# A nanobody against an SCP2 sterol-binding domain

The target is an SCP2 sterol-binding domain-containing protein from Actinomycetota: MAESVQEFFKELPGRADQSKTAGMNNSYLFDIEGAGQWLVAVEDGTVNVSEGGGDADTTITTSEETMMAVVRGEQNPTTAYMTGKLKIKGDMGAAMKLQKLF

The starting nanobody is: QVQLVESGGGLVQPGGSLRLSCAASGFTFRDYNMNWYRQVPGQGLEWVTSILVLGFEFYADSVKGRFTVSRDNPKSTVSLQMNSLKPEDTGVYYCMAREGFLFGEEHWGQGTQVTVSS

In silico complex, binder last:
């Protein structure tokens, strides 16, 4: 099971449901303070994840603790956003499409 | 109308087992990440385990190796197999469904009581 953000992002492409991401063309930079950066690119439904920074439509900034709590369902992601534990910059329309990946 | 209904709770001795079930209706179950929480006497609500749409399973440290979560999308159910139960596992267990990431819907059941006592 994924116990770190590194393991989660490594496994994400193989678990993504391409039927849900079809027609999606968006990129996301996950800037996880204390752990690193991951670029998640969805190109016509195909999900690719690379370690390291880059340009993206939307940047999500949070701590590793917050990211793992959100991923595993312990932390409500909307609450994390509203309280500033998770910050989102860039294309908010693209940010709303993140539901298709999670 | 949305419903989540937990069942399978009861009184069990330390070291025993219980299997909880949560039946969902009124929403597209396969699109929701499913969670178990518990309300422990004298403490707040505690996250126990989750099984995601993506197939990830996560467990709180206090239950790893003893509890197993599973889901059956055709039947719209999530289950929690609880083995090697301890008195500190006593509480009201809630099923919760959360859709997506931001501003997704969140639904809660009414809970089922689990009591672990000699």
């Amino acid at each position: 099971m994924a116990e770190s953000v590194q393991e989660f992002f490594k496994e994400l492409p193989g678990r993504a449901d391409q039927s849900k991401t079809a027609g999606m063309n968006n990129s996301y930079l996950f800037d996880i303070e204390g752990a690193g950066q991951w670029l998640v690119a969805v190109e016509d439904g195909t999900v690719n994840v690379s370690e390291g920074g880059g340009d993206a439509d939307t940047t999500i900034t949070t701590s590793e603790e917050t990211m793992m709590a959100v991923v595993r369902g312990e932390q409500n992601p909307t609450t994390a956003y509203m309280t500033g534990k998770l910050k989102i910059k860039g294309d908010m329309g693209a940010a709303m499409k993140l539901q298709k990946l999670f | 109308q949305v419903q989540l209904v937990e069942s399978g709770g009861g009184l069990v001795q330390p070291g025993g087992s219980l299997r909880l079930s949560c039946a969902a209706s009124g929403f597209t179950f396969r699109d929701y990440n499913m969670n178990w929480y518990r309300q422990v006497p004298g403490q707040g609500l505690e996250w126990v385990t989750s099984i995601l749409v993506l197939g990830f399973e996560f467990y709180a440290d206090s239950v790893k190796g003893r509890f197993t979560v599973s889901r059956d999308n055709p039947k719209s159910t999530v289950s929690l197999q609880m083995n090697s139960l301890k008195p500190e596992d006593t509480g009201v267990y809630y099923c919760m469904a959360r859709e997506g990431f931001l501003f997704g819907e969140e639904h809660w059941g009414q809970g089922t009581q689990v009591t672990v006592s000699s």

The site is mostly helical. The nanobody's CDR2 lies against target Phe8, Arg15 and Val71, its framework meets target Arg72 and Gly73, and CDR3 reaches a largely hydrophobic patch around target Pro77, Tyr81 and Met96. All structures and binding effects here are computed and would need experimental confirmation.

Numbering is sequential along each chain, not by an antibody scheme. Swaps are always in the nanobody, and each trial is compared with the parent sequence, the best design up to that point.

## CDR3 and its neighbours

The first trial is Arg98→Asp/Phe101→Val/Leu102→Phe. Arg98 hydrogen-bonds to the target's Gly73 backbone, Phe101 nestles among target Val70, Pro77, Leu86, Leu98 and Phe102, and Leu102 rests on target Tyr81 and Ile88. Computed binding drops sharply, with no reliable pose. Reversing a charge while reshaping two hydrophobic contacts may be too much.

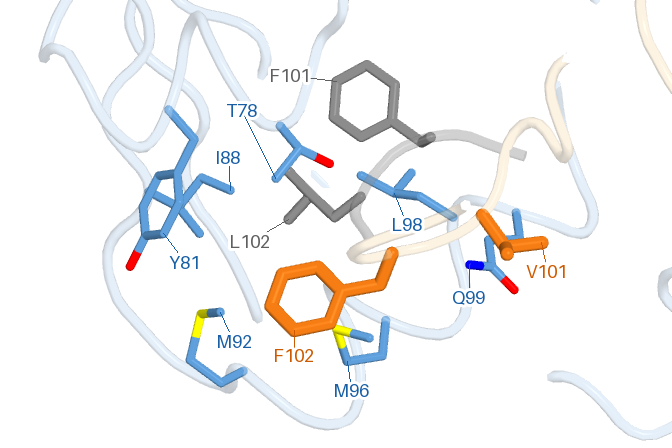
Leu102→Phe and Phe101→Val, laid onto the parent's pose near target Tyr81, Ile88 and Leu98, with old side chains gray, new ones orange and target residues blue. Here and below, any dashes link polar atoms that lie close in one sampled model; the discussion ignores those that don't recur across predictions.

Next comes Gly55→Met/Gly100→Ser/Leu102→Val. Gly55 makes a backbone hydrogen bond to target Arg15, Gly100 grazes target Gln99, and Leu102 leans on target Tyr81. Computed binding falls far, and the placement becomes uncertain. Lost glycine flexibility or valine's shorter reach could be responsible.

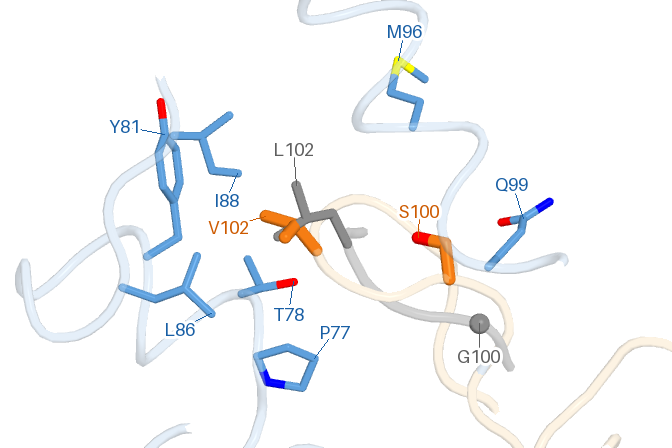
Leu102→Val and Gly100→Ser beside target Tyr81, Ile88 and Gln99.

Phe56→Leu/Phe101→Leu/Leu102→Pro changes the ring lying on target Ala2, Phe8, Glu11 and Arg15, along with both CDR3 residues flanking target Pro77 and Tyr81. The result is a large decline in computed binding, without a dependable pose. Leucines offer less surface than rings, and proline may distort the loop.

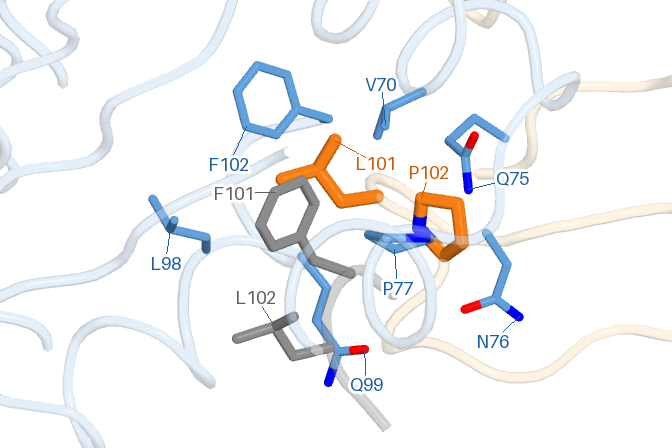
Phe101→Leu and Leu102→Pro near target Val70, Pro77 and Leu98.

## Along CDR2

In Leu52→Asn/Val53→Leu/Tyr59→Trp, Leu52 starts against target Val71, Val53 only brushes target Lys20, and Tyr59 has no consistent partner. Computed binding goes up, and this becomes the parent sequence. Asn52 nearly lets go of Val71, but Leu53 reaches target Phe102 and Trp59 covers target Met1. The added hydrophobic contact plausibly outweighs the loss, though no swap can be credited individually.

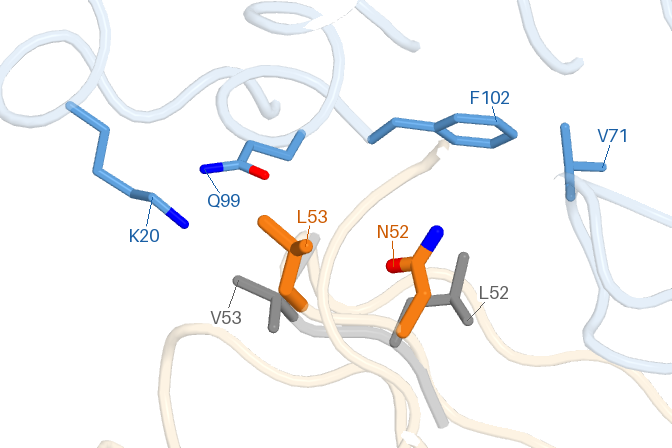
Val53→Leu and Leu52→Asn with target Lys20, Val71 and Phe102.

Phe56→Tyr adds a hydroxyl to the ring against target Phe8, Glu11 and Arg15. Computed binding goes down steeply. Tyrosine keeps the same neighbours, but the nanobody's Trp47 loses its hydrogen bond to the target's Arg72 backbone. The hydroxyl may be awkward to bury, nudging the nanobody out of position.

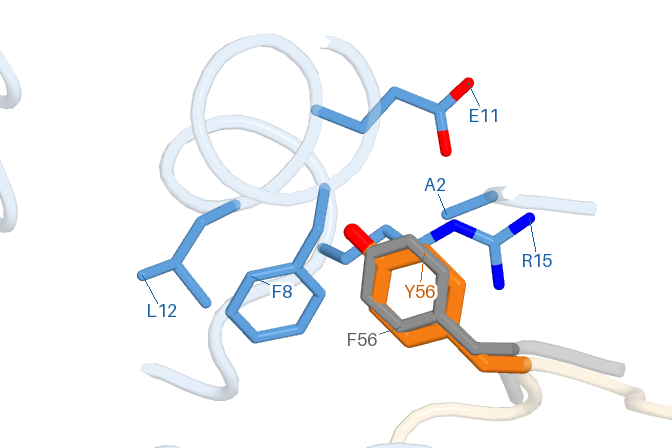
Phe56→Tyr among target Ala2, Phe8, Glu11, Leu12 and Arg15.

## The Tyr81 patch and surrounding contacts

Phe103→Trp enlarges a residue that sits on target Thr78, Tyr81 and Met96 and bonds to Thr78 through its backbone. Computed binding holds about level, so the parent sequence keeps Phe103. Tryptophan preserves these contacts and adds target Met82, suggesting spare room that brings little reward when filled.

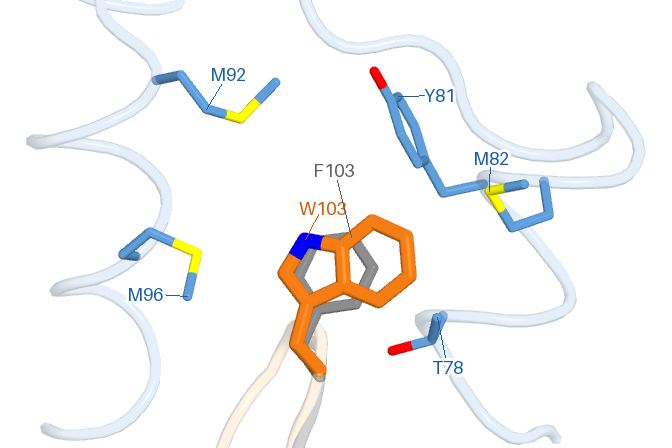
Phe103→Trp against target Thr78, Tyr81, Met82 and Met96.

Asp31→Leu/Arg98→Pro/Leu102→Pro replaces the salt-bridge partner of target Lys20, the hydrogen-bond donor to target Gly73, and a leucine on target Tyr81, Ile88 and Met96. Down goes computed binding, by a wide margin, and no clear pose emerges. Leucine cannot pair with lysine, and two prolines probably constrain CDR3 badly.

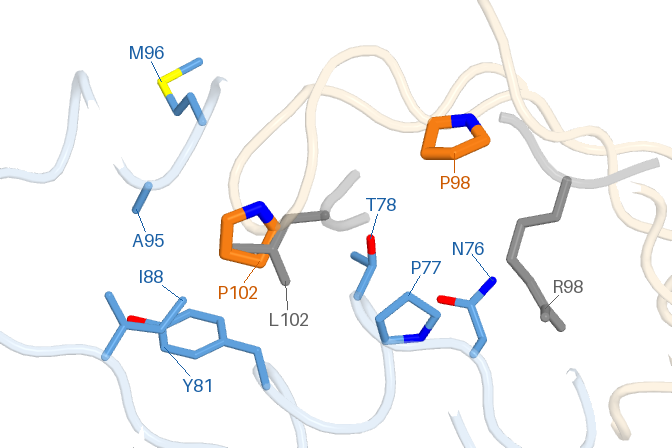
Leu102→Pro and Arg98→Pro near target Asn76, Pro77 and Tyr81.

With Leu54→Phe/Trp59→Gln/Phe103→Tyr, the residues replaced touch target Arg15, Met1 and Tyr81, respectively. Computed binding is much lower and the docking unresolved. Glutamine likely gives up the cover over Met1, though the extra bulk at 54 or the hydroxyl at 103 may matter too.

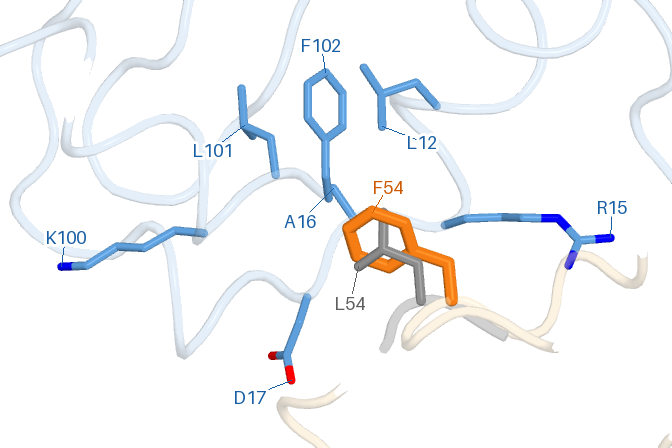
Leu54→Phe near target Arg15, Ala16 and Leu101.

Ser50→Leu/Leu53→Ile/Phe103→Met involves a serine bonded to the target's Arg72 backbone, a leucine on target Phe102, and the ring on target Tyr81. Computed binding sinks far below the parent's, with no trustworthy pose. Leucine cannot supply serine's side-chain hydrogen bond, which is one possible cause.

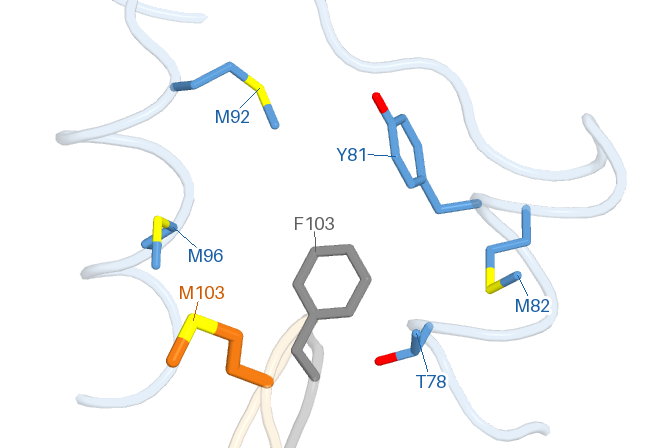
Phe103→Met beside target Thr78, Tyr81 and Met96.

Phe101→His alone changes the ring enclosed by target Val70, Pro77, Leu86, Leu98 and Phe102. A large fall in computed binding follows, and the nanobody finds no settled position. Histidine is smaller and more polar, so this pocket appears to need a full-sized nonpolar ring.

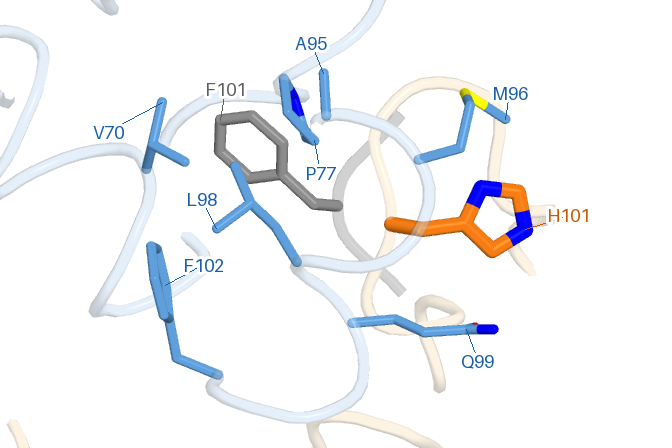
Phe101→His among target Val70, Pro77, Leu98 and Phe102.

## The turn beside Arg15

Gly55→Tyr puts a side chain on a residue that meets target Arg15 through a backbone hydrogen bond. Computed binding rises, and Tyr55 joins the parent sequence. The bond persists and the nanobody's Leu54 now touches target Ala16. The tyrosine ring gains no clear contact, so the benefit may come indirectly, from reseating the turn.

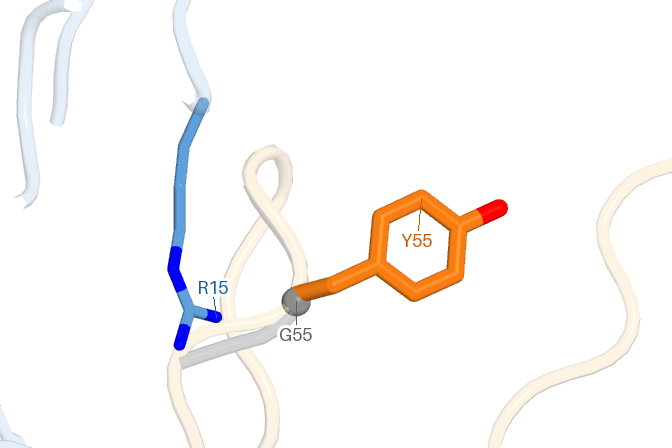
Gly55→Tyr next to target Arg15.

In Asn33→Arg/Phe56→Val/Leu102→Val, Asn33 bonds to the backbone of target Phe102, Phe56 fills the space by target Phe8, Leu12 and Arg15, and Leu102 lies on target Tyr81 and Ile88. Computed binding goes down heavily. Arg33 keeps the bond and Val102 even adds contacts with target Pro77 and Thr78, but Val56 only skims target Met1 and Arg15. The nanobody's Trp47, Leu53 and Leu54 also lose interactions. The likeliest reading is that gains around CDR3 cannot repay a loosened CDR2.

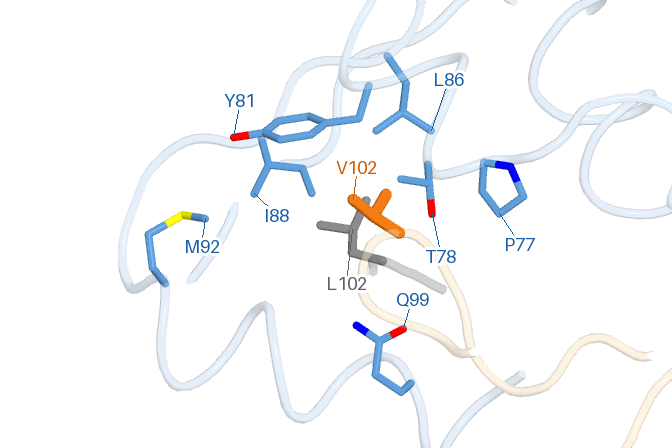
Leu102→Val with target Pro77, Thr78, Tyr81 and Ile88.

Leu54→Phe/Arg98→His/Phe103→Asn alters a leucine on target Arg15, Ala16 and Leu101, the arginine reaching target Gly73, and the ring on target Tyr81 and Met96. Computed binding ends up far lower, with the pose in doubt. Histidine probably lacks arginine's reach, and asparagine is a poor match for a greasy patch.

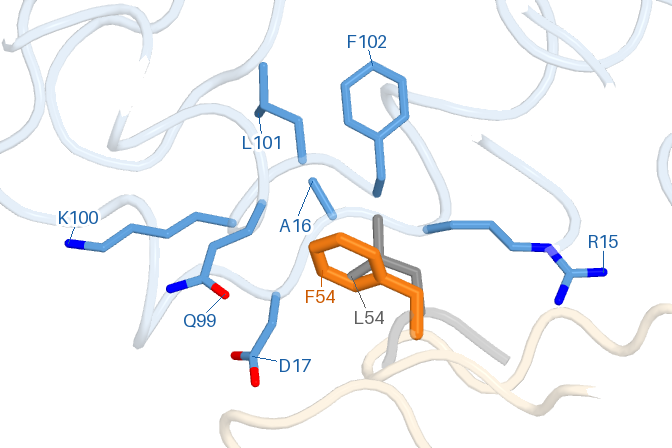
Leu54→Phe beside target Arg15, Ala16 and Leu101.

## The Arg72 backbone and the flanking loops

Ser50→Gly/Gly100→Gln/Leu102→Gln replaces the hydroxyl bonded to target Arg72, a glycine grazing target Pro77 and Gln99, and the leucine on target Ile88. This brings a steep drop in computed binding and no convincing complex. Losing the hydroxyl and pushing amides toward nonpolar surface could both contribute.

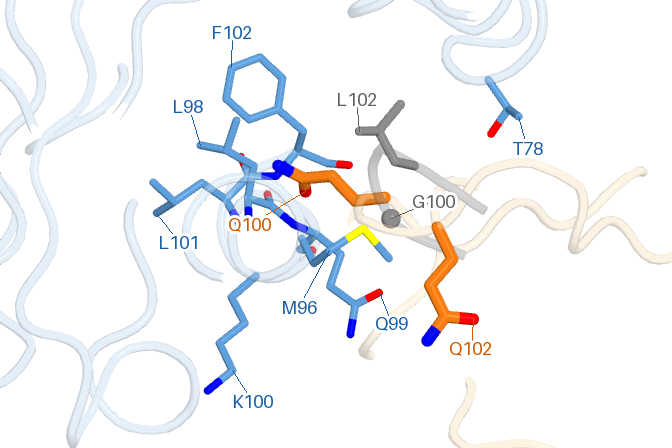
Leu102→Gln and Gly100→Gln, laid onto the parent's pose near target Met96, Leu98 and Gln99.

Ser50→Leu/Phe58→Trp/Phe103→Arg again changes the partners of target Arg72 and Tyr81, plus Phe58, which lies on target Ala2, Val71 and Arg72. Computed binding plunges, leaving the arrangement undefined. Larger residues may crowd Arg72, while the new arginine brings charge to a hydrophobic surface.

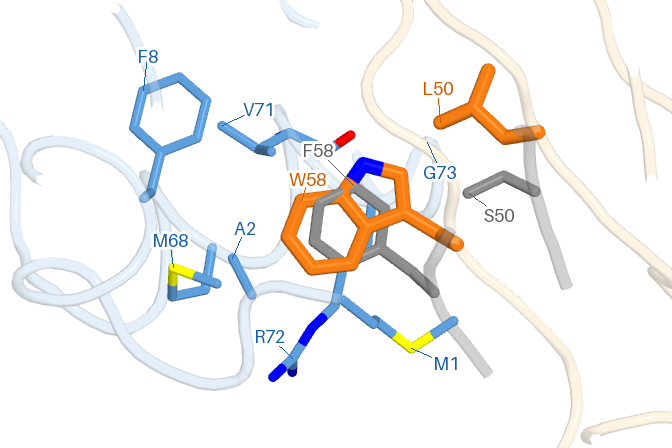
Phe58→Trp and Ser50→Leu near target Ala2, Val71 and Arg72.

For Leu54→Met/Leu102→Met/Gly104→Lys, the leucines sit on target Arg15 and Tyr81, respectively, and Gly104 just reaches target Thr78. Computed binding declines greatly, and no pose is credible. Methionine is a mild replacement, so lysine is a suspect, but the contacts do not settle the cause.

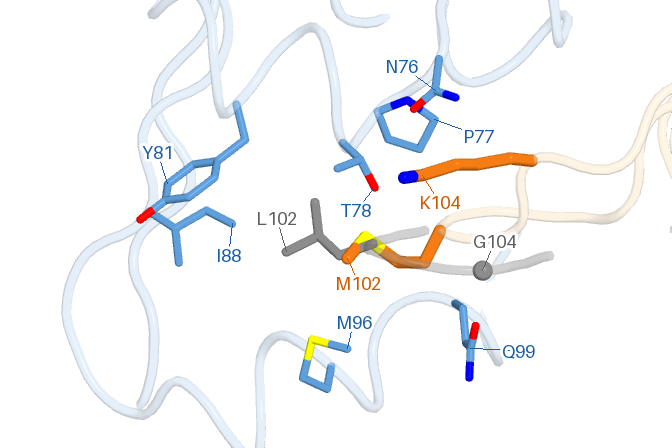
Leu102→Met and Gly104→Lys near target Thr78, Tyr81 and Ile88.

Leu54→Ile/Leu102→Arg/Phe103→Asn changes the leucine on target Arg15 and Leu101 and both residues covering target Tyr81. There is a large loss of computed binding, with no firm placement. Charged and polar side chains presumably cannot replace the hydrophobic packing on that patch.

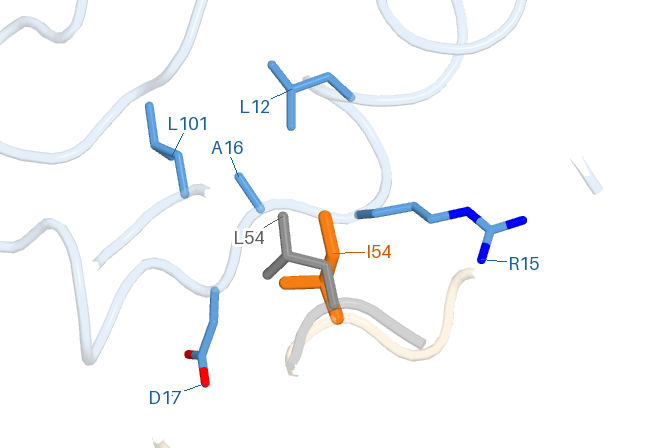
Leu54→Ile, laid onto the parent's pose beside target Arg15, Ala16 and Leu101.

## The assembled interface

The best design carries Leu52→Asn/Val53→Leu/Gly55→Tyr/Tyr59→Trp. Its computed binding is far above the start's, and its interface is predicted with confidence.

Its sequence is: QVQLVESGGGLVQPGGSLRLSCAASGFTFRDYNMNWYRQVPGQGLEWVTSINLLYFEFWADSVKGRFTVSRDNPKSTVSLQMNSLKPEDTGVYYCMAREGFLFGEEHWGQGTQVTVSS

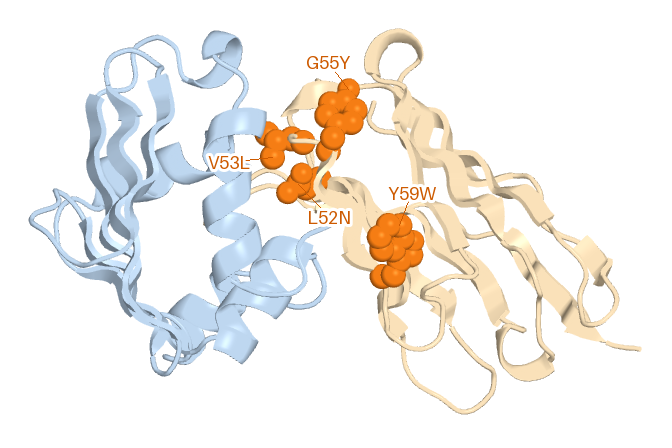
The final complex, with the target pale blue, the nanobody pale orange and side chains that differ from the start as orange spheres.

The predictions favor a nanobody with phenylalanine at 101, in the pocket by target Val70 and Leu98, and at 56, against target Phe8 and Arg15. Even histidine at the first or tyrosine at the second is costly. Over target Tyr81, they favor Leu102 and a large aromatic at 103, either phenylalanine or tryptophan. The gains come in CDR2, from Tyr55 alone and from Asn52, Leu53 and Trp59 together.

The favored design also retains Leu54 and Phe58 for packing, Asp31 opposite target Lys20, and Trp47, Ser50 and Arg98 bonded to the target backbone at Arg72 and Gly73, though none of these is tested singly. The predictions argue against shrinking the aromatic anchors and, less directly, against prolines in CDR3 or polar and charged side chains on the Tyr81 patch.